The starting design is a 63-residue minibinder, an N-terminal loop followed by two helices, that sits against helices and strands of a nicotinamidase-related amidase from Legionella. All structures and binding effects here are computed predictions, not experimental measurements.

Target sequence: MKNNALIIIDFINDLTHPHGKVAKGHELLQKNHVIERVNQSIDHARKNDWLLVFVRVGFSDHYPECLQNSPIFAQLPQKEALKLGTWGTNFLDSLHLKQDDLIITKHRISPFYGTELDLILRTHPIKNVFVSGFSTDMAVQSMVREGHDRGYNMIVIIDACSAHTEENHHASLLSLSRLAQLMHANDLQML

Starting binder sequence: SGGIFLDEEELAEEILASLKRDLQEAVDSGSPRDVQEIPDLRKEIVTVQASLDAARAENAARQ

Co-folded model of the target and the binder:
């Protein structure tokens, strides 16, 4: 459908792969079969000709985009984590990503801040924004709150999202239920 | 509910079921790693049960 987009946030190696440099949530992803649900959602979006957008966080050589006063970002240069051009900022091999898929690179928690995302959504135009991503309590939450305020109809595919802990994931869903519709990936076929 | 979107009661039920499953798995496992999660799981269950009770009471009041 022309009015629907699926946004897939930050399923990249450094954050979500067992050998990633800052991967604290990979065990929970495996336990809850999150990537299977992400791929189910991707396949649905392709079948129905939705706008499909993959978002990654990453930083250039010498980290000029990286906030040095940020607790979450300040340690990345020393760890050489989330460095663009490395395996760490590649998406997980298990994702149903294709060569010509649209990829947006961000440098903050928000997928909107400093990116072309809003421009692209307006251009189609998109009204309904379906969100899958990592982590539920950071990038996903920021996406939903900002997308809501920008006037998009926000939908979270809750079993295609994950956080560092179940507690952070659930708390985020409770908060986001006030701003977005929540659904399971299996129910996409009922649209 | 027959809808594809979760309401407050359905969300709380989903979270509670997930937590109870995690608690049972930690108890059955007995590993030091899983056992240390048990107190936090129990606290979270109490909190979500309260949210579910409140959602059910609100829905009953709207009947």
């Amino acid at each position: 459908m022309k009015n629907n987009a699926l946004i897939i946030i930050d399923f990249i190696n450094d954050l979500t792969h067992p050998h990633g440099k800052v991967a604290k949530g990979h065990e929970l992803l495996q336990k809850n079969h999150v990537i299977e649900r992400v791929n189910q959602s991707i396949d649905h979006a392709r079948k129905n000709d939705w706008l499909l957008v993959f978002v990654r966080v990453g930083f250039s050589d010498h980290y000029p985009e990286c906030l040095q006063n940020s607790p979450i970002f300040a340690q990345l240069p020393q760890k050489e984590a989330l460095k663009l051009g490395t395996w760490g900022t590649n998406f997980l091999d298990s994702l149903h990503l294709k060569q010509d898929d649209l990829i947006i690179t961000k440098h903050r928690i928000s997928p909107f801040y400093g990116t072309e995302l809003d421009l692209i959504l307006r251009t189609h135009p998109i009204k309904n924004v379906f969100v899958s991503g990592f982590s539920t309590d950071m990038a996903v939450q920021s996406m939903v709150r900002e997308g809501h305020d920008r006037g998009y109809n926000m939908i979270v595919i809750i079993d295609a999202c994950s956080a560092h802990t179940e507690e952070n994931h659930h708390a985020s869903l409770l908060s986001l239920s006030r701003l977005a519709q929540l659904m399971h990936a299996n129910d996409l076929q009922m649209l | 509910s027959g809808g594809i979107f979760l309401d407050e009661e359905e969300l709380a039920e989903e979270i509670l079921a997930s937590l109870k499953r995690d608690l049972q798995e930690a108890v059955d496992s007995g590993s030091p790693r899983d056992v240390q999660e048990i107190p936090d799981l129990r606290k979270e269950i109490v909190t979500v049960q309260a949210s579910l009770d409140a959602a059910r009471a609100e829905n009953a009041a709207r009947q």

In the binder's loop, Ile4 and Phe5 rest on the target, and Leu6 forms a backbone-to-backbone hydrogen bond with target Leu182. Leu11, Ile15 and Leu19 of the first binder helix cover target His170, Leu173, Leu174 and Leu182. Binder Glu14 hydrogen-bonds to target His184, while binder Asp22 and Glu25 form salt bridges with target Lys31. The second helix reaches the target through Glu44. Each trial mutates the best binder so far, called the template.

Trial 1 makes p.Leu19Met, replacing a leucine that lies against target His170. The predicted effect is neutral, and the template stays. Methionine only grazes the histidine, which suggests that close packing here matters little.

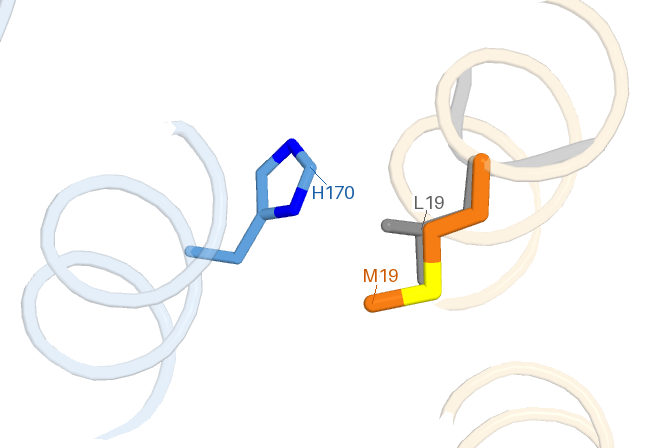
Binder p.Leu19Met beside target His170, with the old side chain gray, the new one orange and target residues blue. Each close-up shows one of several predicted models, with close polar atoms joined by dashes; the description keeps to bonds found in a majority of the models.

In trial 2, p.Glu25Asp shortens an acidic side chain paired with target Lys31. The prediction is essentially unchanged, so the mutation is dropped. Aspartate keeps the salt bridge, while binder Glu14 gains contact with target Ile158 and binder Ser18 hydrogen-bonds to target His170, without net benefit.

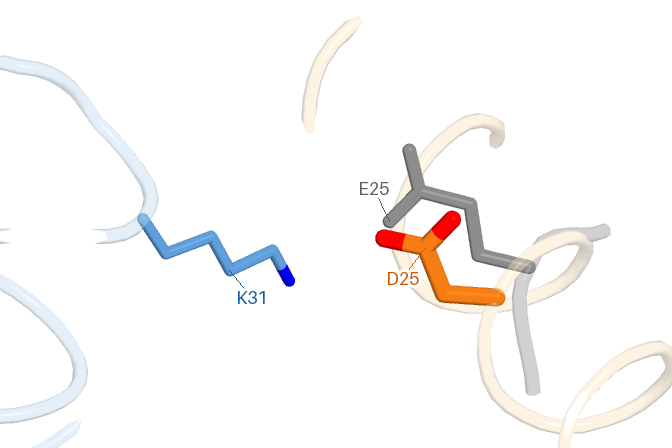
Binder p.Glu25Asp with target Lys31.

Trial 3 combines p.Glu25Val, at the same salt bridge, with p.Arg33Gly, at a second-helix position lacking lasting target contact. Their predicted effect is neutral, and neither is kept. Neither new residue engages the target, so the bridge from binder position 25 appears dispensable.

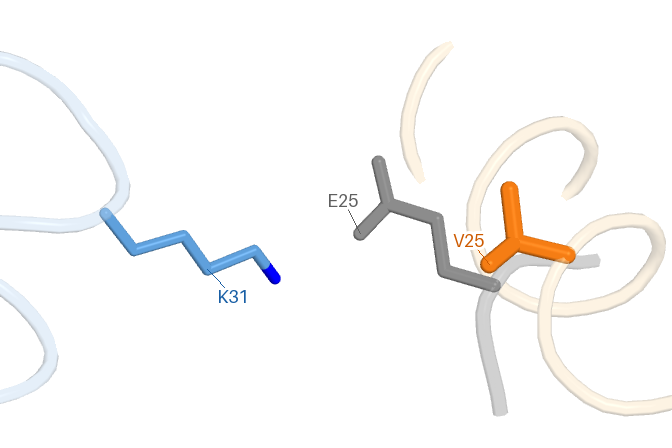
Binder p.Glu25Val with target Lys31.

Trial 4 introduces p.Leu11Pro and p.Ile15Leu. Binder Leu11 nestles among target Leu173, Leu174 and Leu182, and binder Ile15 meets target His170 and Leu174. The predicted effect is strongly negative. The variant cannot be placed reliably on the target. Proline may disrupt both the helix and its hydrophobic packing, although the two mutations are not tested separately.

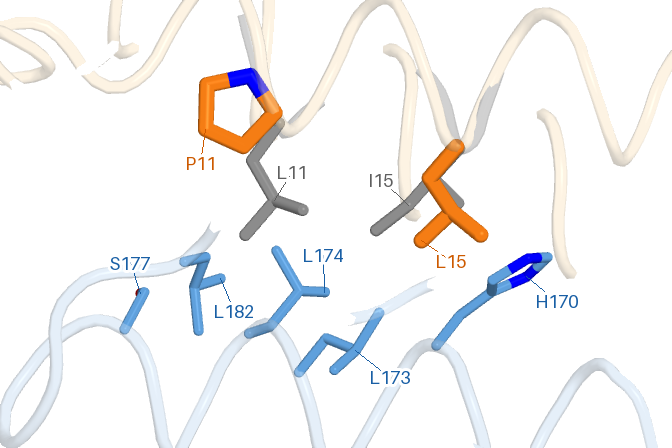
Binder p.Leu11Pro and p.Ile15Leu, overlaid on the template's pose, with target His170, Leu173, Leu174, Ser177 and Leu182.

In trial 5, p.Phe5Leu replaces the loop's aromatic ring, which lies across target strand residues Ile155, Gln181 and Met183. This has a negative predicted effect. The binder's placement becomes uncertain, possibly because leucine, though hydrophobic, lacks the broad, flat face of the ring.

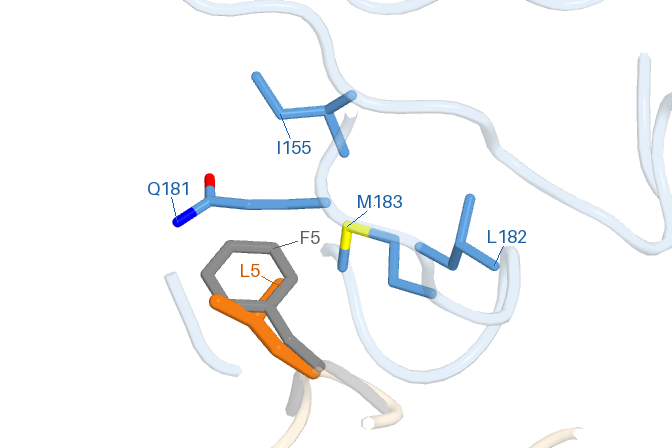
Binder p.Phe5Leu with target Ile155, Gln181, Leu182 and Met183.

Trial 6 enlarges that ring with p.Phe5Trp and adds p.Asp22Trp, removing an aspartate that pairs with target Lys31 but lies near the like-charged target Glu166. Together they have a negative predicted effect. Binder Trp5 keeps the ring's partners, and binder Leu6 gains target Ile158. Binder Trp22 touches target Leu28, Lys31 and Glu166, hydrogen-bonding to the last. These contacts do not explain the decline, which could stem from either mutation.

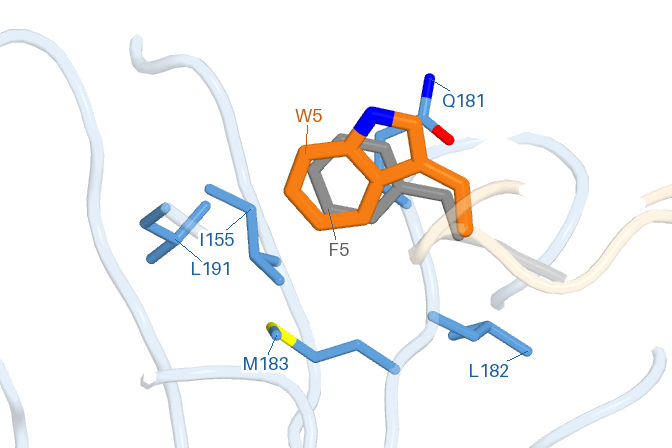
Binder p.Phe5Trp with target Ile155, Gln181, Leu182, Met183 and Leu191.

Trial 7 tests p.Asp40Ser in the second helix, where the aspartate has no persistent target partner. The predicted effect is positive, and the variant becomes the template. Serine has no such partner either, so direct contacts do not account for the gain. Removing a charge from an acidic binder might ease longer-range repulsion.

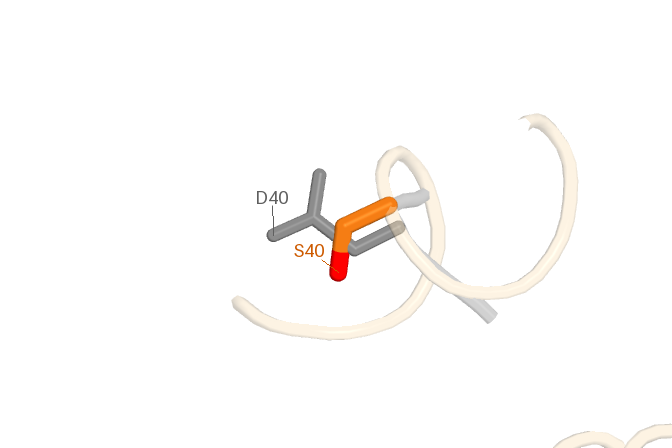
Binder p.Asp40Ser, with no target residue near enough to draw.

In trial 8, p.Ile4Pro alters a loop residue that contacts target Asp187, Met190 and Leu191. With a neutral predicted effect, it is not adopted. Proline retains target Met190 and Leu191 but not Asp187, and binder Leu6 loses target Met183. A stiffer loop may offset the reduced packing.

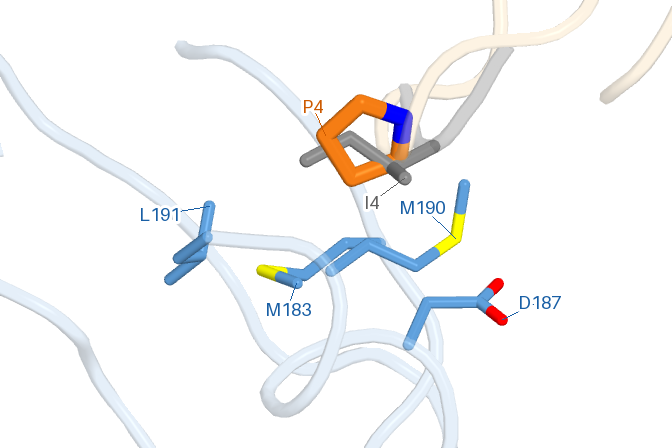
Binder p.Ile4Pro with target Met183, Asp187, Met190 and Leu191.

Trial 9 pairs p.Ser1Phe, at the unengaged N-terminus, with p.Glu44His. In this template, binder Glu44 lies against the like-charged target Glu167 and hydrogen-bonds to target His170. A large negative effect is predicted. Binder His44 keeps that bond and contacts target Glu166, Glu167 and His170, binder Phe1 finds no stable partner, and binder Leu6 loses target Met183. These shifts neither explain so large a decline nor identify the responsible mutation.

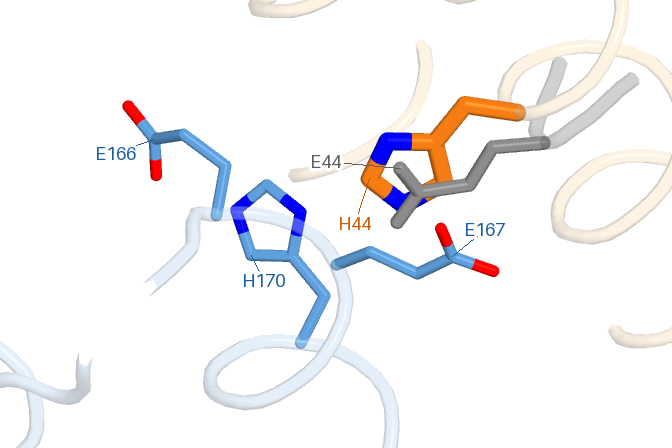
Binder p.Glu44His with target Glu166, Glu167 and His170.

Trial 10 applies p.Leu11Gln to the residue seated among target Leu173, Leu174 and Leu182. The predicted effect is sharply negative, and no dependable binding arrangement emerges. Glutamine generally suits helices, so the likely problem is its polar amide facing a cluster of leucines.

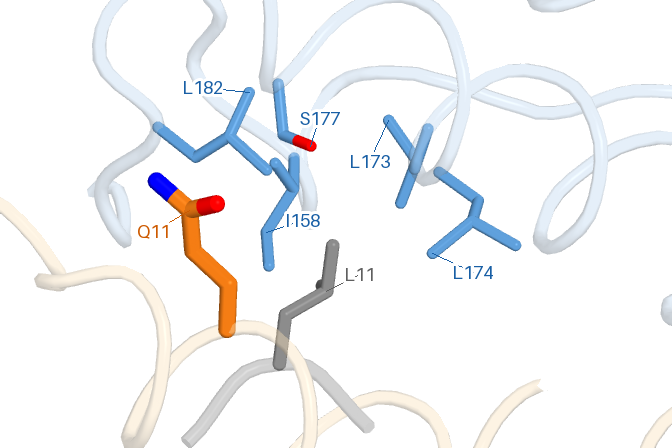
Binder p.Leu11Gln with target Ile158, Leu173, Leu174, Ser177 and Leu182.

In trial 11, p.Phe5Val removes the ring, which in this template rests on target Gln181 and Met183. The result is a strongly negative predicted effect. Valine reaches only target Gln181, and binder Leu6 also loses target Met183. A short, branched side chain probably cannot span this strand surface.

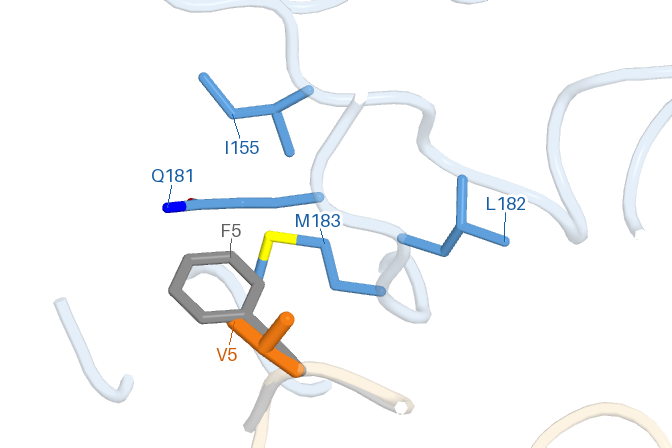
Binder p.Phe5Val with target Ile155, Gln181, Leu182 and Met183.

Trial 12 makes p.Ile15Gly, deleting the side chain that meets target His170 and Leu174. Its predicted effect is large and negative. Glycine scarcely reaches target His170, and binder Glu44 loses its hydrogen bond there and its proximity to target Glu167. Binder Glu14 gains packing against target His184, and binder Ser18 and Asp22 gain contacts with target Glu166. Lost hydrophobic packing and a less stable helix probably outweigh these additions.

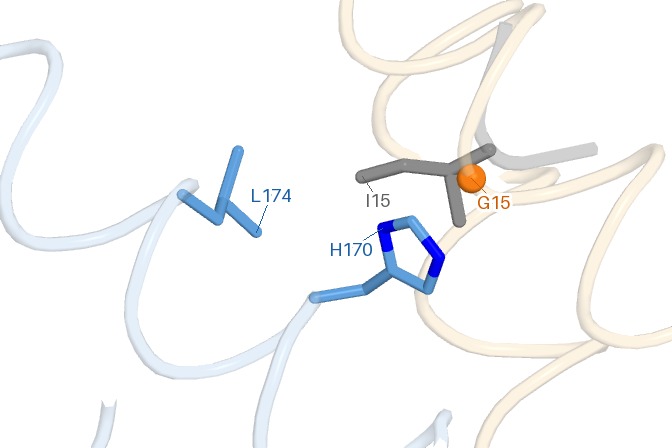
Binder p.Ile15Gly with target His170 and Leu174.

Trial 13 introduces p.Ser18Glu in the first helix, where serine only brushes target His170. A positive effect is predicted, making this the template. Glutamate hydrogen-bonds to that histidine, which may outweigh its closeness to the like-charged target Glu166 and the loss of the salt bridge between binder Asp22 and target Lys31.

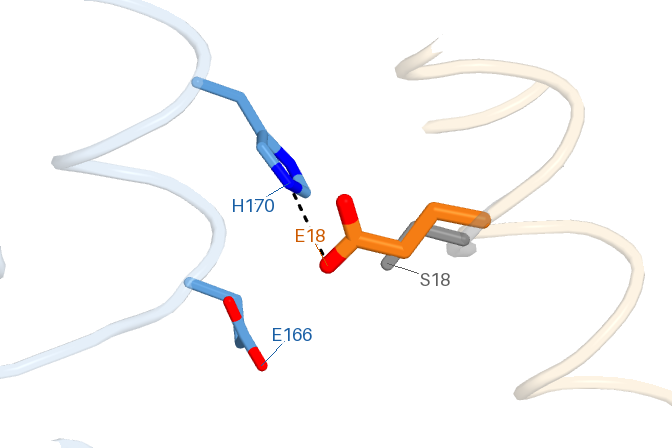
Binder p.Ser18Glu with target Glu166 and His170.

Trial 14 combines p.Ile4Pro, at the contact with target Asp187, Met190 and Leu191, and p.Glu18Gly, at the glutamate beside target His170 and Glu166. The predicted effect is positive, and both enter the template. Binder Pro4 keeps target Met190 and Leu191, binder Gly18 makes no lasting contact, and binder Phe5 regains target Ile155. Reduced repulsion from target Glu166 and a better-seated ring are plausible reasons. Proline alone is neutral in trial 8, but glycine is never tested alone, so the gain belongs to the pair.

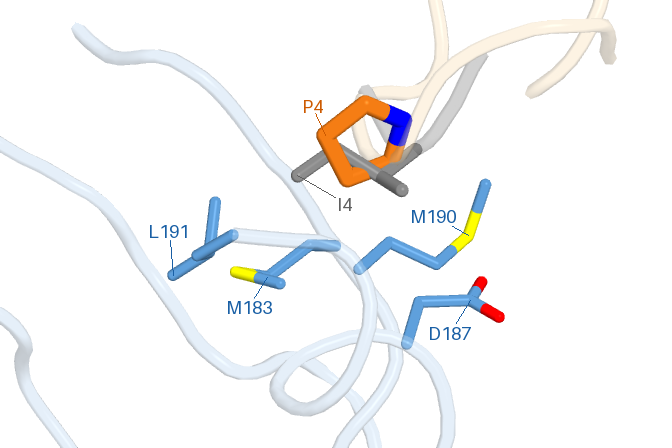
Binder p.Ile4Pro beside target Met183, Asp187, Met190 and Leu191.

In trial 15, p.Val27Ile and p.Arg62Asp change a residue in each helix, neither in sustained contact with the target. No appreciable effect is predicted, and the template stands. The replacements also stay off the interface, which probably explains the result.

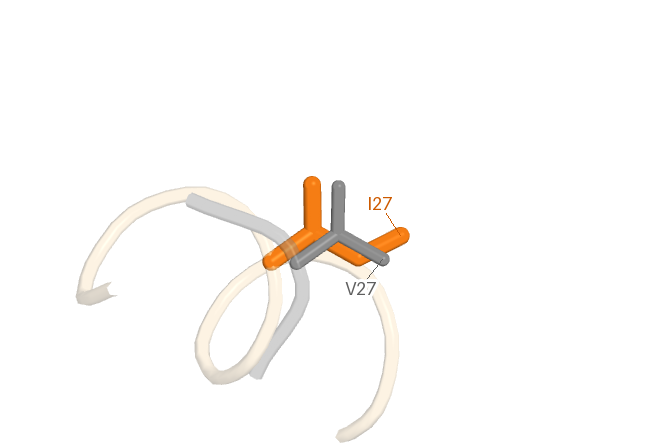
Binder p.Val27Ile, with no target residue near enough to draw.

Trial 16 tests p.Ala12Val, enlarging a first-helix residue that lightly touches target Leu174. The predicted effect is strongly negative. Valine still only grazes that leucine. Binder Leu6 gains packing against target Ile158 and Leu182, as does binder Glu14 against target His184, while binder Glu44 loses its hydrogen bond to target His170. Valine suits helices less well than alanine and may shift how the binder sits.

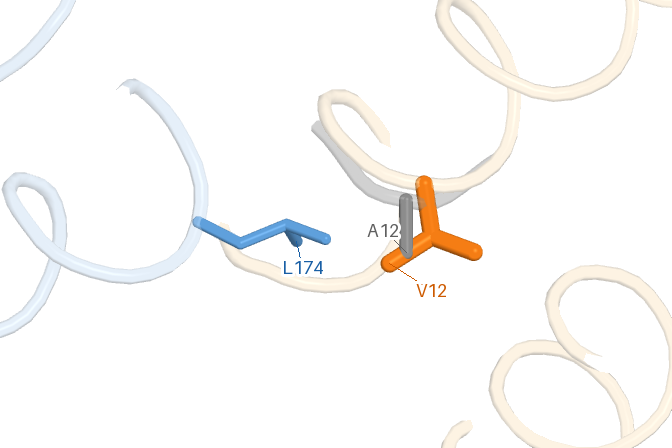
Binder p.Ala12Val with target Leu174.

Trial 17 repeats p.Leu11Gln on the current template, where the leucine still contacts target Leu173, Leu174 and Leu182. Again a large negative effect is predicted. The binder has no reliable placement, consistent with a polar group being poorly tolerated on this patch.

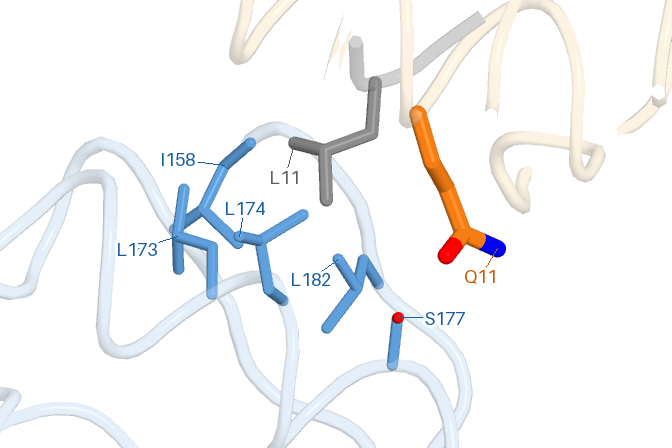
Binder p.Leu11Gln beside target Ile158, Leu173, Leu174, Ser177 and Leu182.

The best design overall is the template from trial 14, which differs from the start by p.Ile4Pro, p.Ser18Gly and p.Asp40Ser. Their combined predicted effect is strongly positive, and the interface is modelled with confidence.

Final binder sequence: SGGPFLDEEELAEEILAGLKRDLQEAVDSGSPRDVQEIPSLRKEIVTVQASLDAARAENAARQ

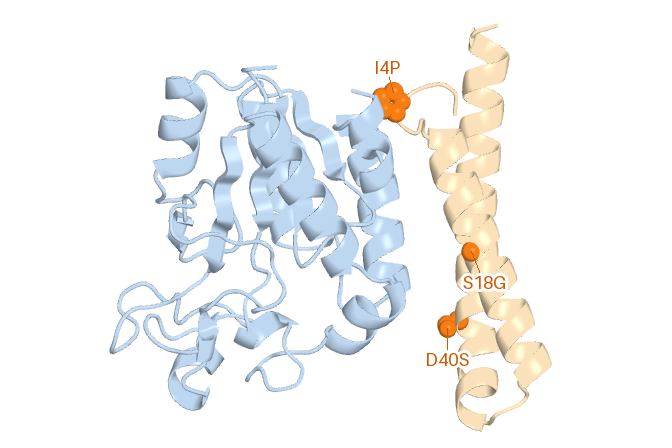
The final complex, with the target pale blue, the binder pale orange and side chains that differ from the start as orange spheres.

Against this target, the predictions favor an interface carried by hydrophobic side chains: binder Leu11 on target Leu173, Leu174 and Leu182, binder Ile15 on target His170 and Leu174, and the ring of binder Phe5 across target Ile155, Gln181 and Met183. The favored design also has hydrogen bonds from binder Leu6, Glu14 and Glu44 to target Leu182, His184 and His170, respectively, although their individual value is not isolated. Elsewhere on the binder, the predictions prefer a small alanine at position 12, an uncharged serine at 40, and Pro4 together with Gly18, while positions 19 and 25 tolerate the substitutions tried.

The predictions disfavor a polar residue at binder position 11, glycine at 15, smaller aliphatic residues at 5 and valine at 12. They also disfavor Pro11 with Leu15, Trp5 with Trp22, and Phe1 with His44, each tested only as a pair. Preserving the fit at binder positions 5, 11 and 15 appears to matter more for predicted binding than adding contacts around them.